Two tryptophans on neighbouring loops give this site its character: broad, greasy side chains beside a surface otherwise rich in charge. The target is a zinc-containing alcohol dehydrogenase from Lentilactobacillus, annotated as a bifunctional protein, and the sequence here may be just one domain of it. The binder is a 93-residue helical minibinder.

Target sequence: MTTNEGKMNAIVINQYGDENVLTPQQVDIPTINANQLLVKVQSIGVNPIDWKTRKGLRQKRYPFDFPIILGQEMAGTVVKTGEATTGFKVDDEVIGYGTPSNRGTYAEYYAIDADQALTNHQAFRLKKQRAWGWPELPRGKPSLMPAN

Starting binder sequence: SKEDELRIINFLLRRLIQEFEEFRDENEDNEEAVREREERLKIAAIRAVRRFHRRHGGRGSRFVFKAIRALEKGDAEEAIALIDELVEAVRDQ

The two are predicted to dock like this:
Amino acid sequence: MTTNEGKMNAIVINQYGDENVLTPQQVDIPTINANQLLVKVQSIGVNPIDWKTRKGLRQKRYPFDFPIILGQEMAGTVVKTGEATTGFKVDDEVIGYGTPSNRGTYAEYYAIDADQALTNHQAFRLKKQRAWGWPELPRGKPSLMPAN
Amino acid sequence: SKEDELRIINFLLRRLIQEFEEFRDENEDNEEAVREREERLKIAAIRAVRRFHRRHGGRGSRFVFKAIRALEKGDAEEAIALIDELVEAVRDQ
């Protein structure tokens, strides 16, 4: 295992605006609490909430401090589990959809509550269950954006 | 497994809550639209929980029925808590 310097690459915004505000920046790798997973992000979902946050349209509800890392949807590999989590282990492939925060998924690593993630096994079963009539299921494949 | 299905149901319920909250925030001035969206999402949630019950009957039926009643009242938080309790019970066998 290589020694981690505690930093990661991310795409941040330092001000609200159009896509020109998206800026590569190094930030701290998130720490996790007992109920969370740390995930090495392999791909992200790009959703309307992301550009709405970028444009500042949600700042009344979510007055996040800059820099803001956007994104709430990702797929990746678990690299650490919190002590109270169950049903996950290191190296599991997962998908997740997290709550609004200034430390989102447009980054190499993402901290997510275990309750907001599914293993790939569970995600495959979710896909088969879409015929149950859930009208707001996640869109198709997320846009692929490597974390590096 | 029953645990996998319950975790999937709770994942869906949490997604539905977030979706509803986002819709409500964007439509604060349209109470009718908000009410209609909430009802639609409630129906989808109840359908998912009932499908689980039909597929896996037996242990935990009381929790499933309580979760459905909570959803009928619009209390998605209580429904999630009840299903979380059932997940723990199934895991501890």
């Amino acid at each position: 295992m290589t020694t981690n310097e505690g930093k990661m690459n991310a795409i941040v915004i330092n001000q609200y605006g159009d896509e020109n505000v998206l800026t590569p920046q190094q930030v701290d790798i998130p720490t996790i609490n007992a109920n969370q997973l740390l995930v090495k992000v392999q791909s992200i979902g790009v959703n309307p909430i992301d550009w709405k946050t970028r444009k500042g349209l949600r700042q009344k509800r979510y007055p996040f401090d800059f820099p803001i890392i956007l994104g709430q949807e990702m797929a990746g590999t678990v690299v650490k589990t919190g002590e109270a989590t169950t049903g996950f282990k290191v190296d599991d492939e997962v998908i997740g959809y997290g709550t609004p925060s200034n430390r989102g998924t447009y980054a190499e690593y993402y901290a997510i509550d275990a309750d907001q993630a599914l293993t790939n096994h569970q995600a495959f079963r979710l896909k088969k269950q879409r015929a149950w009539g859930w009208p707001e299921l996640p869109r198709g494949k997320p846009s692929l954006m490597p974390a590096n | 497994s029953k645990e996998d299905e319950l975790r999937i149901i709770n994942f869906l319920l949490r997604r539905l809550i977030q979706e509803f909250e986002e819709f409500r925030d964007e439509n604060e001035d349209n109470e009718e639209a908000v009410r209609e969206r909430e009802e639609r999402l409630k129906i989808a949630a109840i359908r998912a929980v009932r499908r689980f019950h039909r597929r896996h009957g037996g242990r935990g039926s009381r929790f499933v029925f309580k979760a459905i009643r909570a959803l009928e009242k619009g209390d998605a938080e209580e429904a999630i808590a009840l299903i979380d309790e059932l997940v723990e019970a199934v895991r501890d066998q």

The tryptophans are Trp132 and Trp134 of the target. Near them lie a basic group (Lys52, Arg58, Arg61 and Arg125), an acidic spot (Asp113 and Asp115), an oily patch (Leu118 and Leu126) and the ring of Tyr97. The binder's first helix covers most of this. Every structure here is a model and every outcome is a computed interface score; nothing has been measured at the bench.

The first variant carries Arg14Thr, in the binder's first helix. In the starting design, Arg14 packs against the target's Asp115 and forms a salt bridge with it. The variant scores below the starting design, which stays the best so far. The model gives no reliable placement for Thr14, so its new contacts can't be read. The likely reason is charge: threonine is short and neutral, and can't pair with an acid.

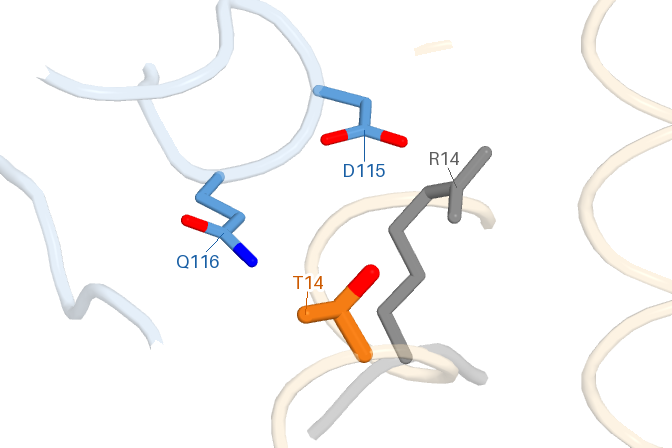
Arg14Thr, with the old side chain in gray, the new one in orange and the target's Asp115 and Gln116 in blue. In every panel, a dashed line is a polar contact in that particular model; the text follows the consensus of the predictions, so the two can differ.

The next variant combines Gln18Ile in helix 1 with Phe52Ser in helix 2. Gln18 hydrogen-bonds to the target's Gln72 and packs on Tyr97 and Thr99, while Phe52 has no steady contact with the target. The pair scores below the best design so far, which is kept. Neither new side chain is placed with confidence. Isoleucine can't replace glutamine's hydrogen bond, but losing Phe52 may matter too, and this variant can't separate them.

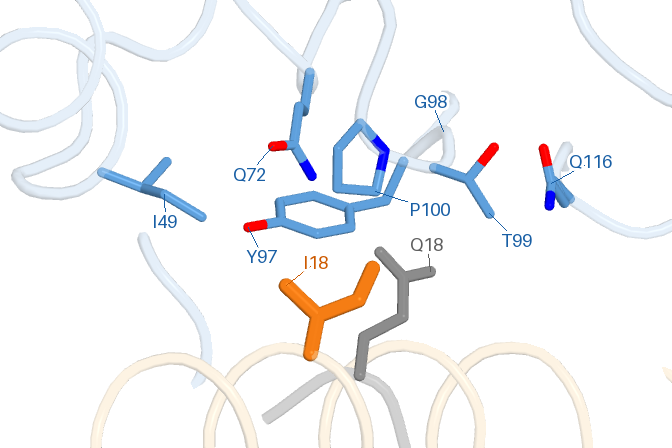
Gln18Ile beside the target's Gln72, Tyr97, Gly98 and Thr99.

Arg15His changes a helix 1 residue that packs on the target's Tyr97. It scores below the best design so far and is not carried forward. The pose is again too uncertain to show what His15 touches. Histidine is shorter than arginine and mostly uncharged at neutral pH, which may be why it is a poor substitute.

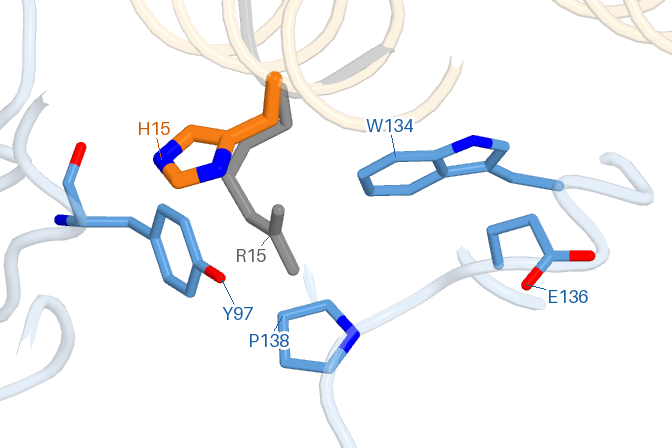
Arg15His laid onto the earlier design's pose, near the target's Tyr97, Trp134, Glu136 and Pro138.

Glu19Leu swaps an acid in helix 1 that makes no steady contact with the target. This variant scores level with the best design so far, so the starting design remains in place. Leu19 only grazes the target's Glu136, and the side chain of Gln18 picks up a hydrogen bond to the backbone of Gly98. A position with so little contact probably has little to gain or lose.

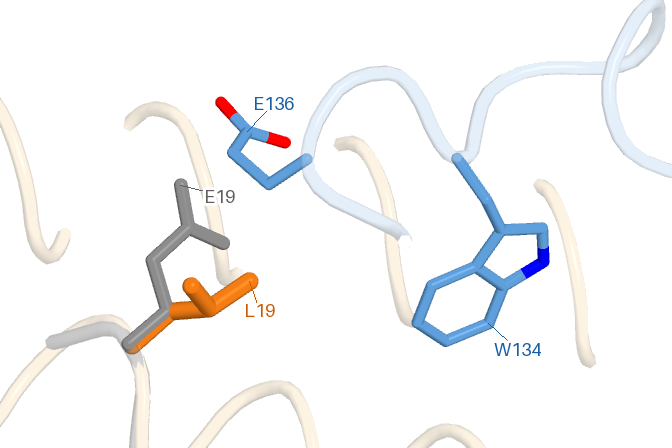
Glu19Leu, with the target's Trp134 and Glu136.

Arg14Thr returns, now joined by Glu19Ser. As before, Arg14 holds the target's Asp115 by a salt bridge, and Glu19 touches nothing steadily. The double variant scores below the best design so far and is dropped. Neither new residue is confidently placed. Arg14Thr alone also scores lower, so the lost charge pair is a reasonable suspect, though the share of Glu19Ser is unknown.

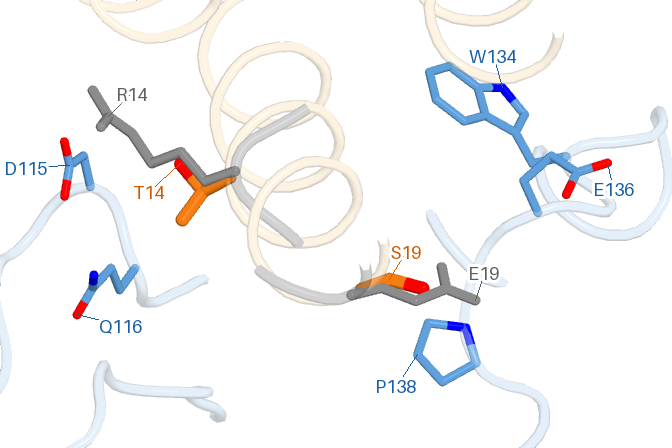
Arg14Thr and Glu19Ser, with the target's Asp115, Gln116, Trp134, Glu136 and Pro138.

Glu5Phe and Arg15Leu come together, both in helix 1. Glu5 forms a salt bridge with the target's Arg125 and a hydrogen bond to Gln129; Arg15 packs on Tyr97. The result scores below the best design so far, which stands. The model can't fix a pose for either replacement. Both mutations trade a charge for an oily side chain, and Glu5Phe removes a partner for Arg125, but the blame can't be divided.

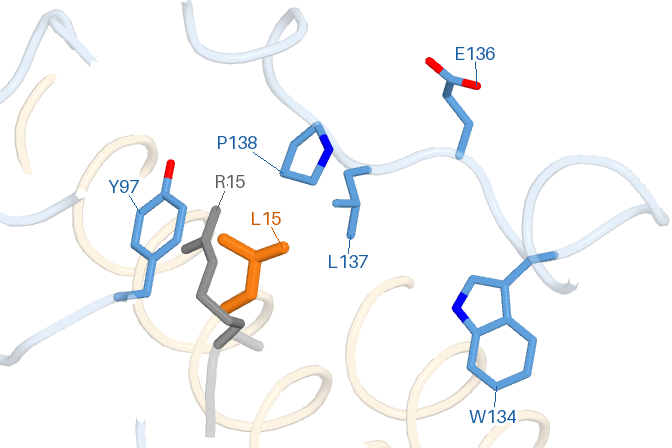
Arg15Leu, from the double variant, near the target's Tyr97, Trp134, Glu136, Leu137 and Pro138.

Another pair is Glu26Gln in helix 1 and Arg51Tyr in helix 2. Glu26 packs on the target's Lys52 and forms a salt bridge with it, while Arg51 lies against Trp132. This variant, too, scores below the best design so far and goes no further. No trustworthy contacts emerge for the new residues. Glutamine has no charge to offer a lysine, which may contribute; the effect of Tyr51 remains unresolved.

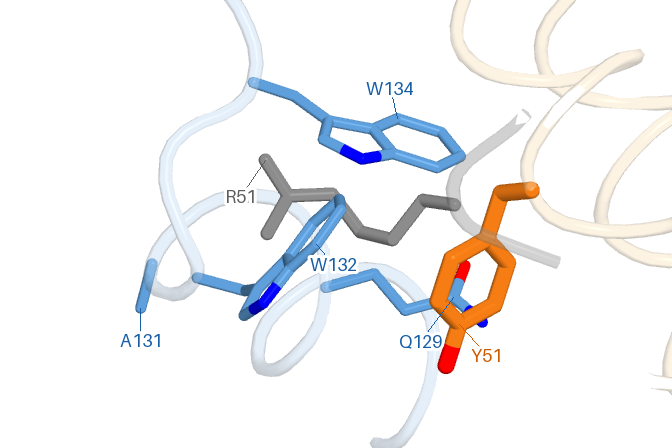
Arg51Tyr, from the double variant, near the target's Gln129, Ala131, Trp132 and Trp134.

Ile8Tyr is paired with Arg47Met. Ile8, in helix 1, packs on the target's Leu118, Gln122, Arg125 and Leu126; Arg47, in helix 2, has no steady contact. Together they score below the best design so far, leaving it unchanged. The modelled pose is unreliable here as well. Tyrosine is bulkier and more polar than isoleucine, so it may fit this oily patch poorly, though Arg47Met can't be excluded as a cause.

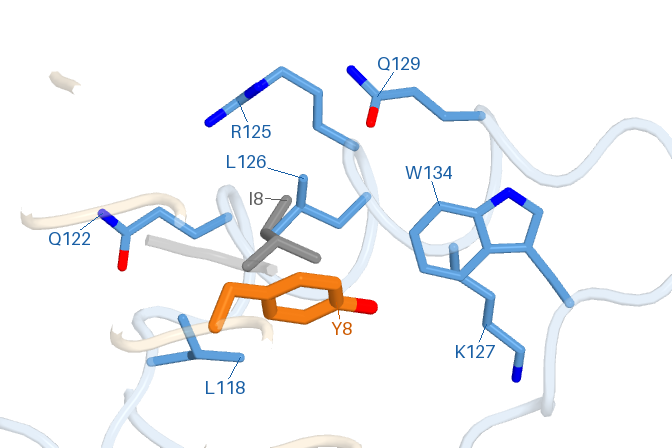
Ile8Tyr, from the double variant, with the target's Leu118, Gln122, Arg125 and Leu126.

Asp84Arg moves to helix 4, where Asp84 sits close to the target's Asp115, acid facing acid. The variant scores above the starting design and becomes the best design so far. Arg84 now forms a salt bridge with Asp115. Elsewhere, the Gln18 side chain gains a hydrogen bond to the backbone of Gly98, and Arg51 loses its packing on Trp132. Replacing a repulsion with an attraction is the plainest explanation.

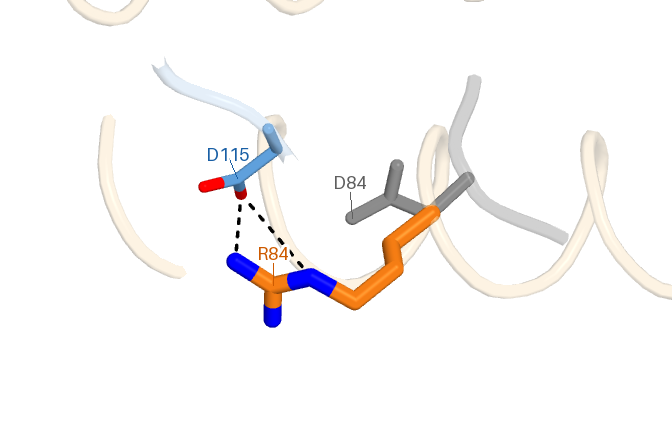
Asp84Arg facing the target's Asp115.

Built on the Arg84 design, the next variant carries Ile8Met and Arg15Trp. Ile8 now packs on the target's Gln122 and Leu126, and Arg15 on Tyr97. It scores far below the best design so far and is set aside. No dependable pose shows where Met8 or Trp15 goes. Tryptophan gives up arginine's positive charge, a possible factor, but the two mutations can't be told apart.

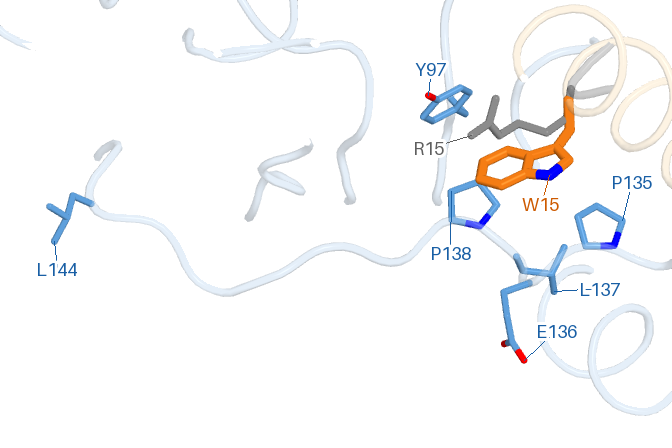
Arg15Trp, from the double variant, near the target's Tyr97, Pro135, Glu136, Leu137 and Pro138.

Asp25Glu lengthens an acid in helix 1 by one carbon. Asp25 forms salt bridges with the target's Arg58 and Arg61 and packs on Arg61. The variant scores above the best design so far and takes its place. Glu25 keeps both salt bridges; Asp4 gains a hydrogen bond to His121, while Gln18 no longer packs on Thr99. The contacts hardly explain the gain, though a longer acid may reach the two arginines more easily.

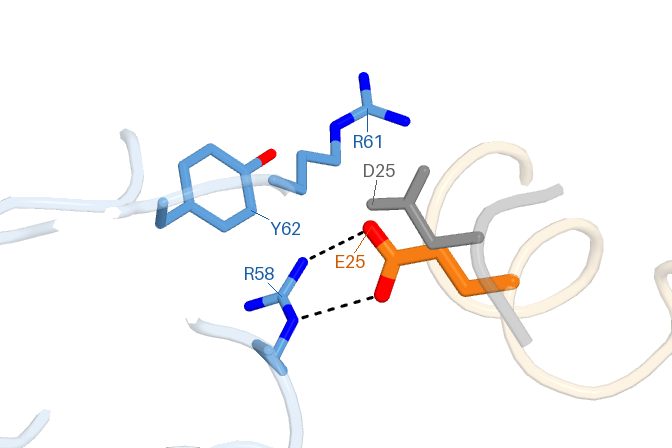
Asp25Glu with the target's Arg58, Arg61 and Tyr62.

Leu12Gln places a polar side chain in helix 1 where leucine packs on the target's Leu126. It scores about even with the best design so far, which is retained. Gln12 still touches Leu126 and also reaches Trp134. That extra contact may offset the loss of an oily side chain.

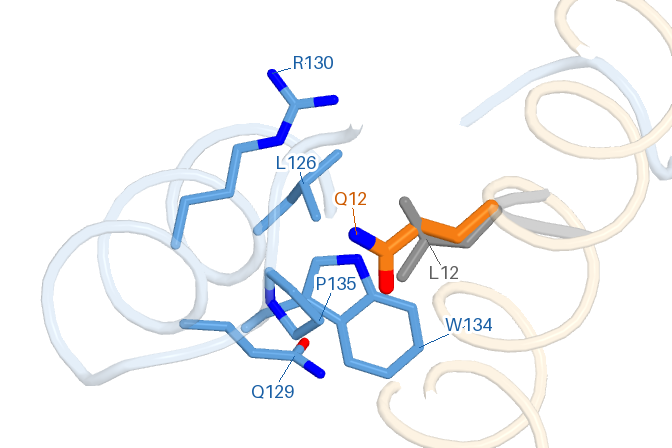
Leu12Gln with the target's Leu126, Gln129, Arg130, Trp134 and Pro135.

Leu12Gln appears again, this time with Arg15His. Leu12 packs on the target's Leu126 and Arg15 on Tyr97. The pair scores far below the best design so far and is not kept. Gln12 touches Leu126 and Trp134, and His15 still packs on Tyr97. Because Leu12Gln alone is close to neutral, the drop points to His15. Contact with the tyrosine ring is evidently not enough, and arginine's charge or length may be what is missed.

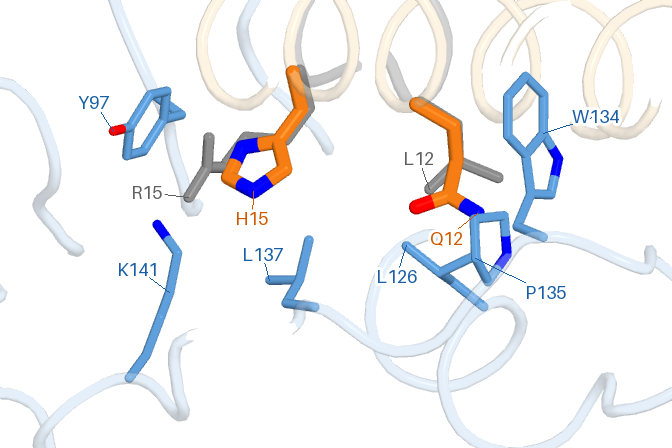
Leu12Gln and Arg15His with the target's Tyr97, Leu126, Trp134 and Pro135.

Arg15Phe comes with Glu21Thr, again in helix 1. Arg15 packs on the target's Tyr97, and Glu21 both packs on Arg61 and forms a salt bridge with it. This variant scores far below the best design so far, so nothing changes. Phe15 keeps Tyr97 and adds Leu137 and Pro138, but Thr21 makes only slight contact with Arg61. Arg7 gains packing on Phe88 and Leu118, whereas Ile8 loses Leu118, Leu12 loses Leu126 and Glu88 loses its hydrogen bond to Thr86. Losing charge at both positions may explain the fall, in unknown proportions.

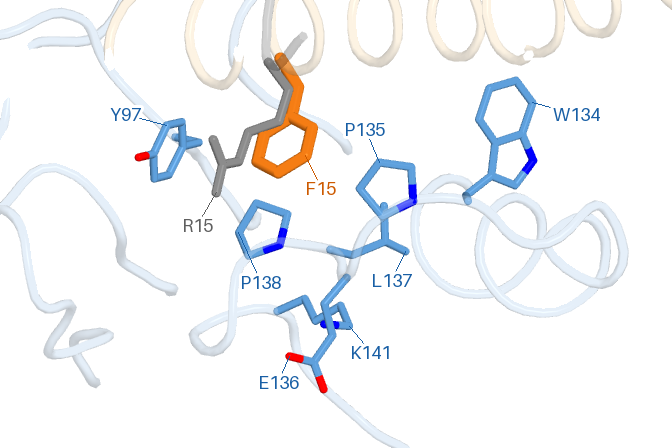
Arg15Phe, from the double variant, with the target's Tyr97, Leu137 and Pro138.

Arg84Tyr revisits helix 4, where Arg84 now forms its salt bridge with the target's Asp115. It scores far below the best design so far, and Arg84 stays. Tyr84 has no steady contact with the target. Asp4 loses its hydrogen bond to His121 and its salt bridge with Arg125, and Glu88 loses its hydrogen bond to Thr86, while Arg15 gains packing on Pro138. An uncharged tyrosine can't replace the ion pair with Asp115, the likeliest root of the loss.

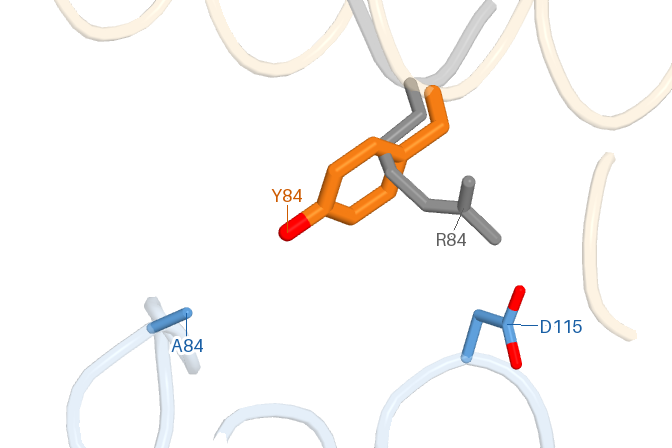
Arg84Tyr with the target's Ala84 and Asp115.

Gln18Leu and Glu26Asp are both in helix 1. Gln18 packs on the target's Tyr97 and its side chain hydrogen-bonds to the backbone of Gly98; Glu26 forms a salt bridge with Lys52. The double variant scores above the best design so far and replaces it. Leu18 packs on Tyr97 and Thr99, and Asp26 keeps the salt bridge. Arg55 now lies near Arg125, a like-charge approach that doesn't prevent the gain. Oily contact at 18 may outweigh the lost hydrogen bond, but neither mutation is tested alone.

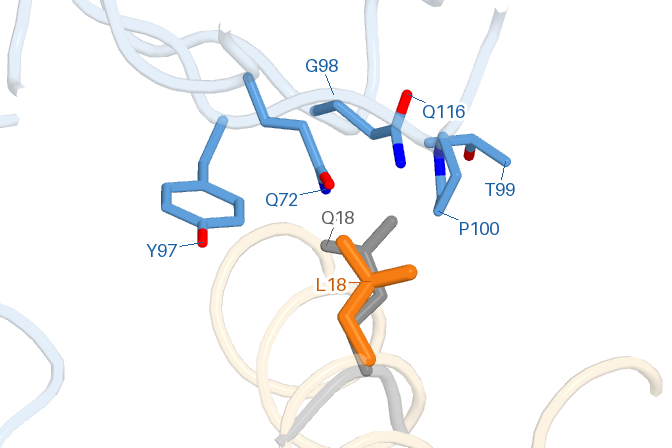
Gln18Leu, from the double variant, with the target's Gln72, Tyr97, Gly98 and Thr99.

This last variant is the best overall. It carries Gln18Leu, Asp25Glu, Glu26Asp and Asp84Arg, scores far above the starting design, and has a confidently modelled interface.

Final binder sequence: SKEDELRIINFLLRRLILEFEEFREDNEDNEEAVREREERLKIAAIRAVRRFHRRHGGRGSRFVFKAIRALEKGDAEEAIALIRELVEAVRDQ

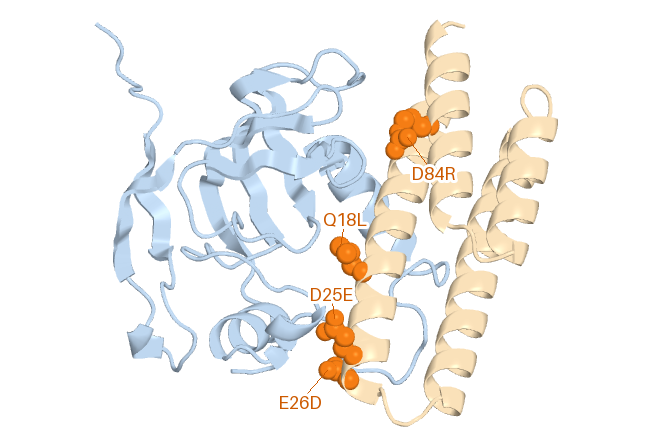
The whole final complex, with the target in pale blue, the binder in pale orange and the side chains that differ from the start as orange spheres.

What the predictions favor is a binder that matches charge around an oily centre. Facing the target's Asp115, positions 14 and 84 want positive side chains: threonine at 14 scores lower alone, and at 84 arginine beats both aspartate and tyrosine. Facing the basic group, acids suit positions 5, 21, 25 and 26. Glutamate beats aspartate at 25, while the evidence at 5, 21 and 26 comes only from paired mutations.

Position 15 favors arginine. Histidine scores lower alone, and leucine, tryptophan and phenylalanine all appear in lower-scoring pairs, so packing on Tyr97 doesn't seem sufficient. In the oily centre, Ile8 and Phe11 cover Leu118 and Leu126. Phe11 is never varied, and both changes at 8 come in losing pairs, so keeping isoleucine is prudent rather than proven. Position 12 tolerates leucine or glutamine, and 19 accepts leucine without much effect. Leucine at 18 belongs to the best design, whereas isoleucine there appears in a losing pair; both comparisons are clouded by a second mutation.

The things to avoid are an acid near Asp115, a neutral side chain where an ion pair already holds, and the assumption that more contacts mean a better predicted score.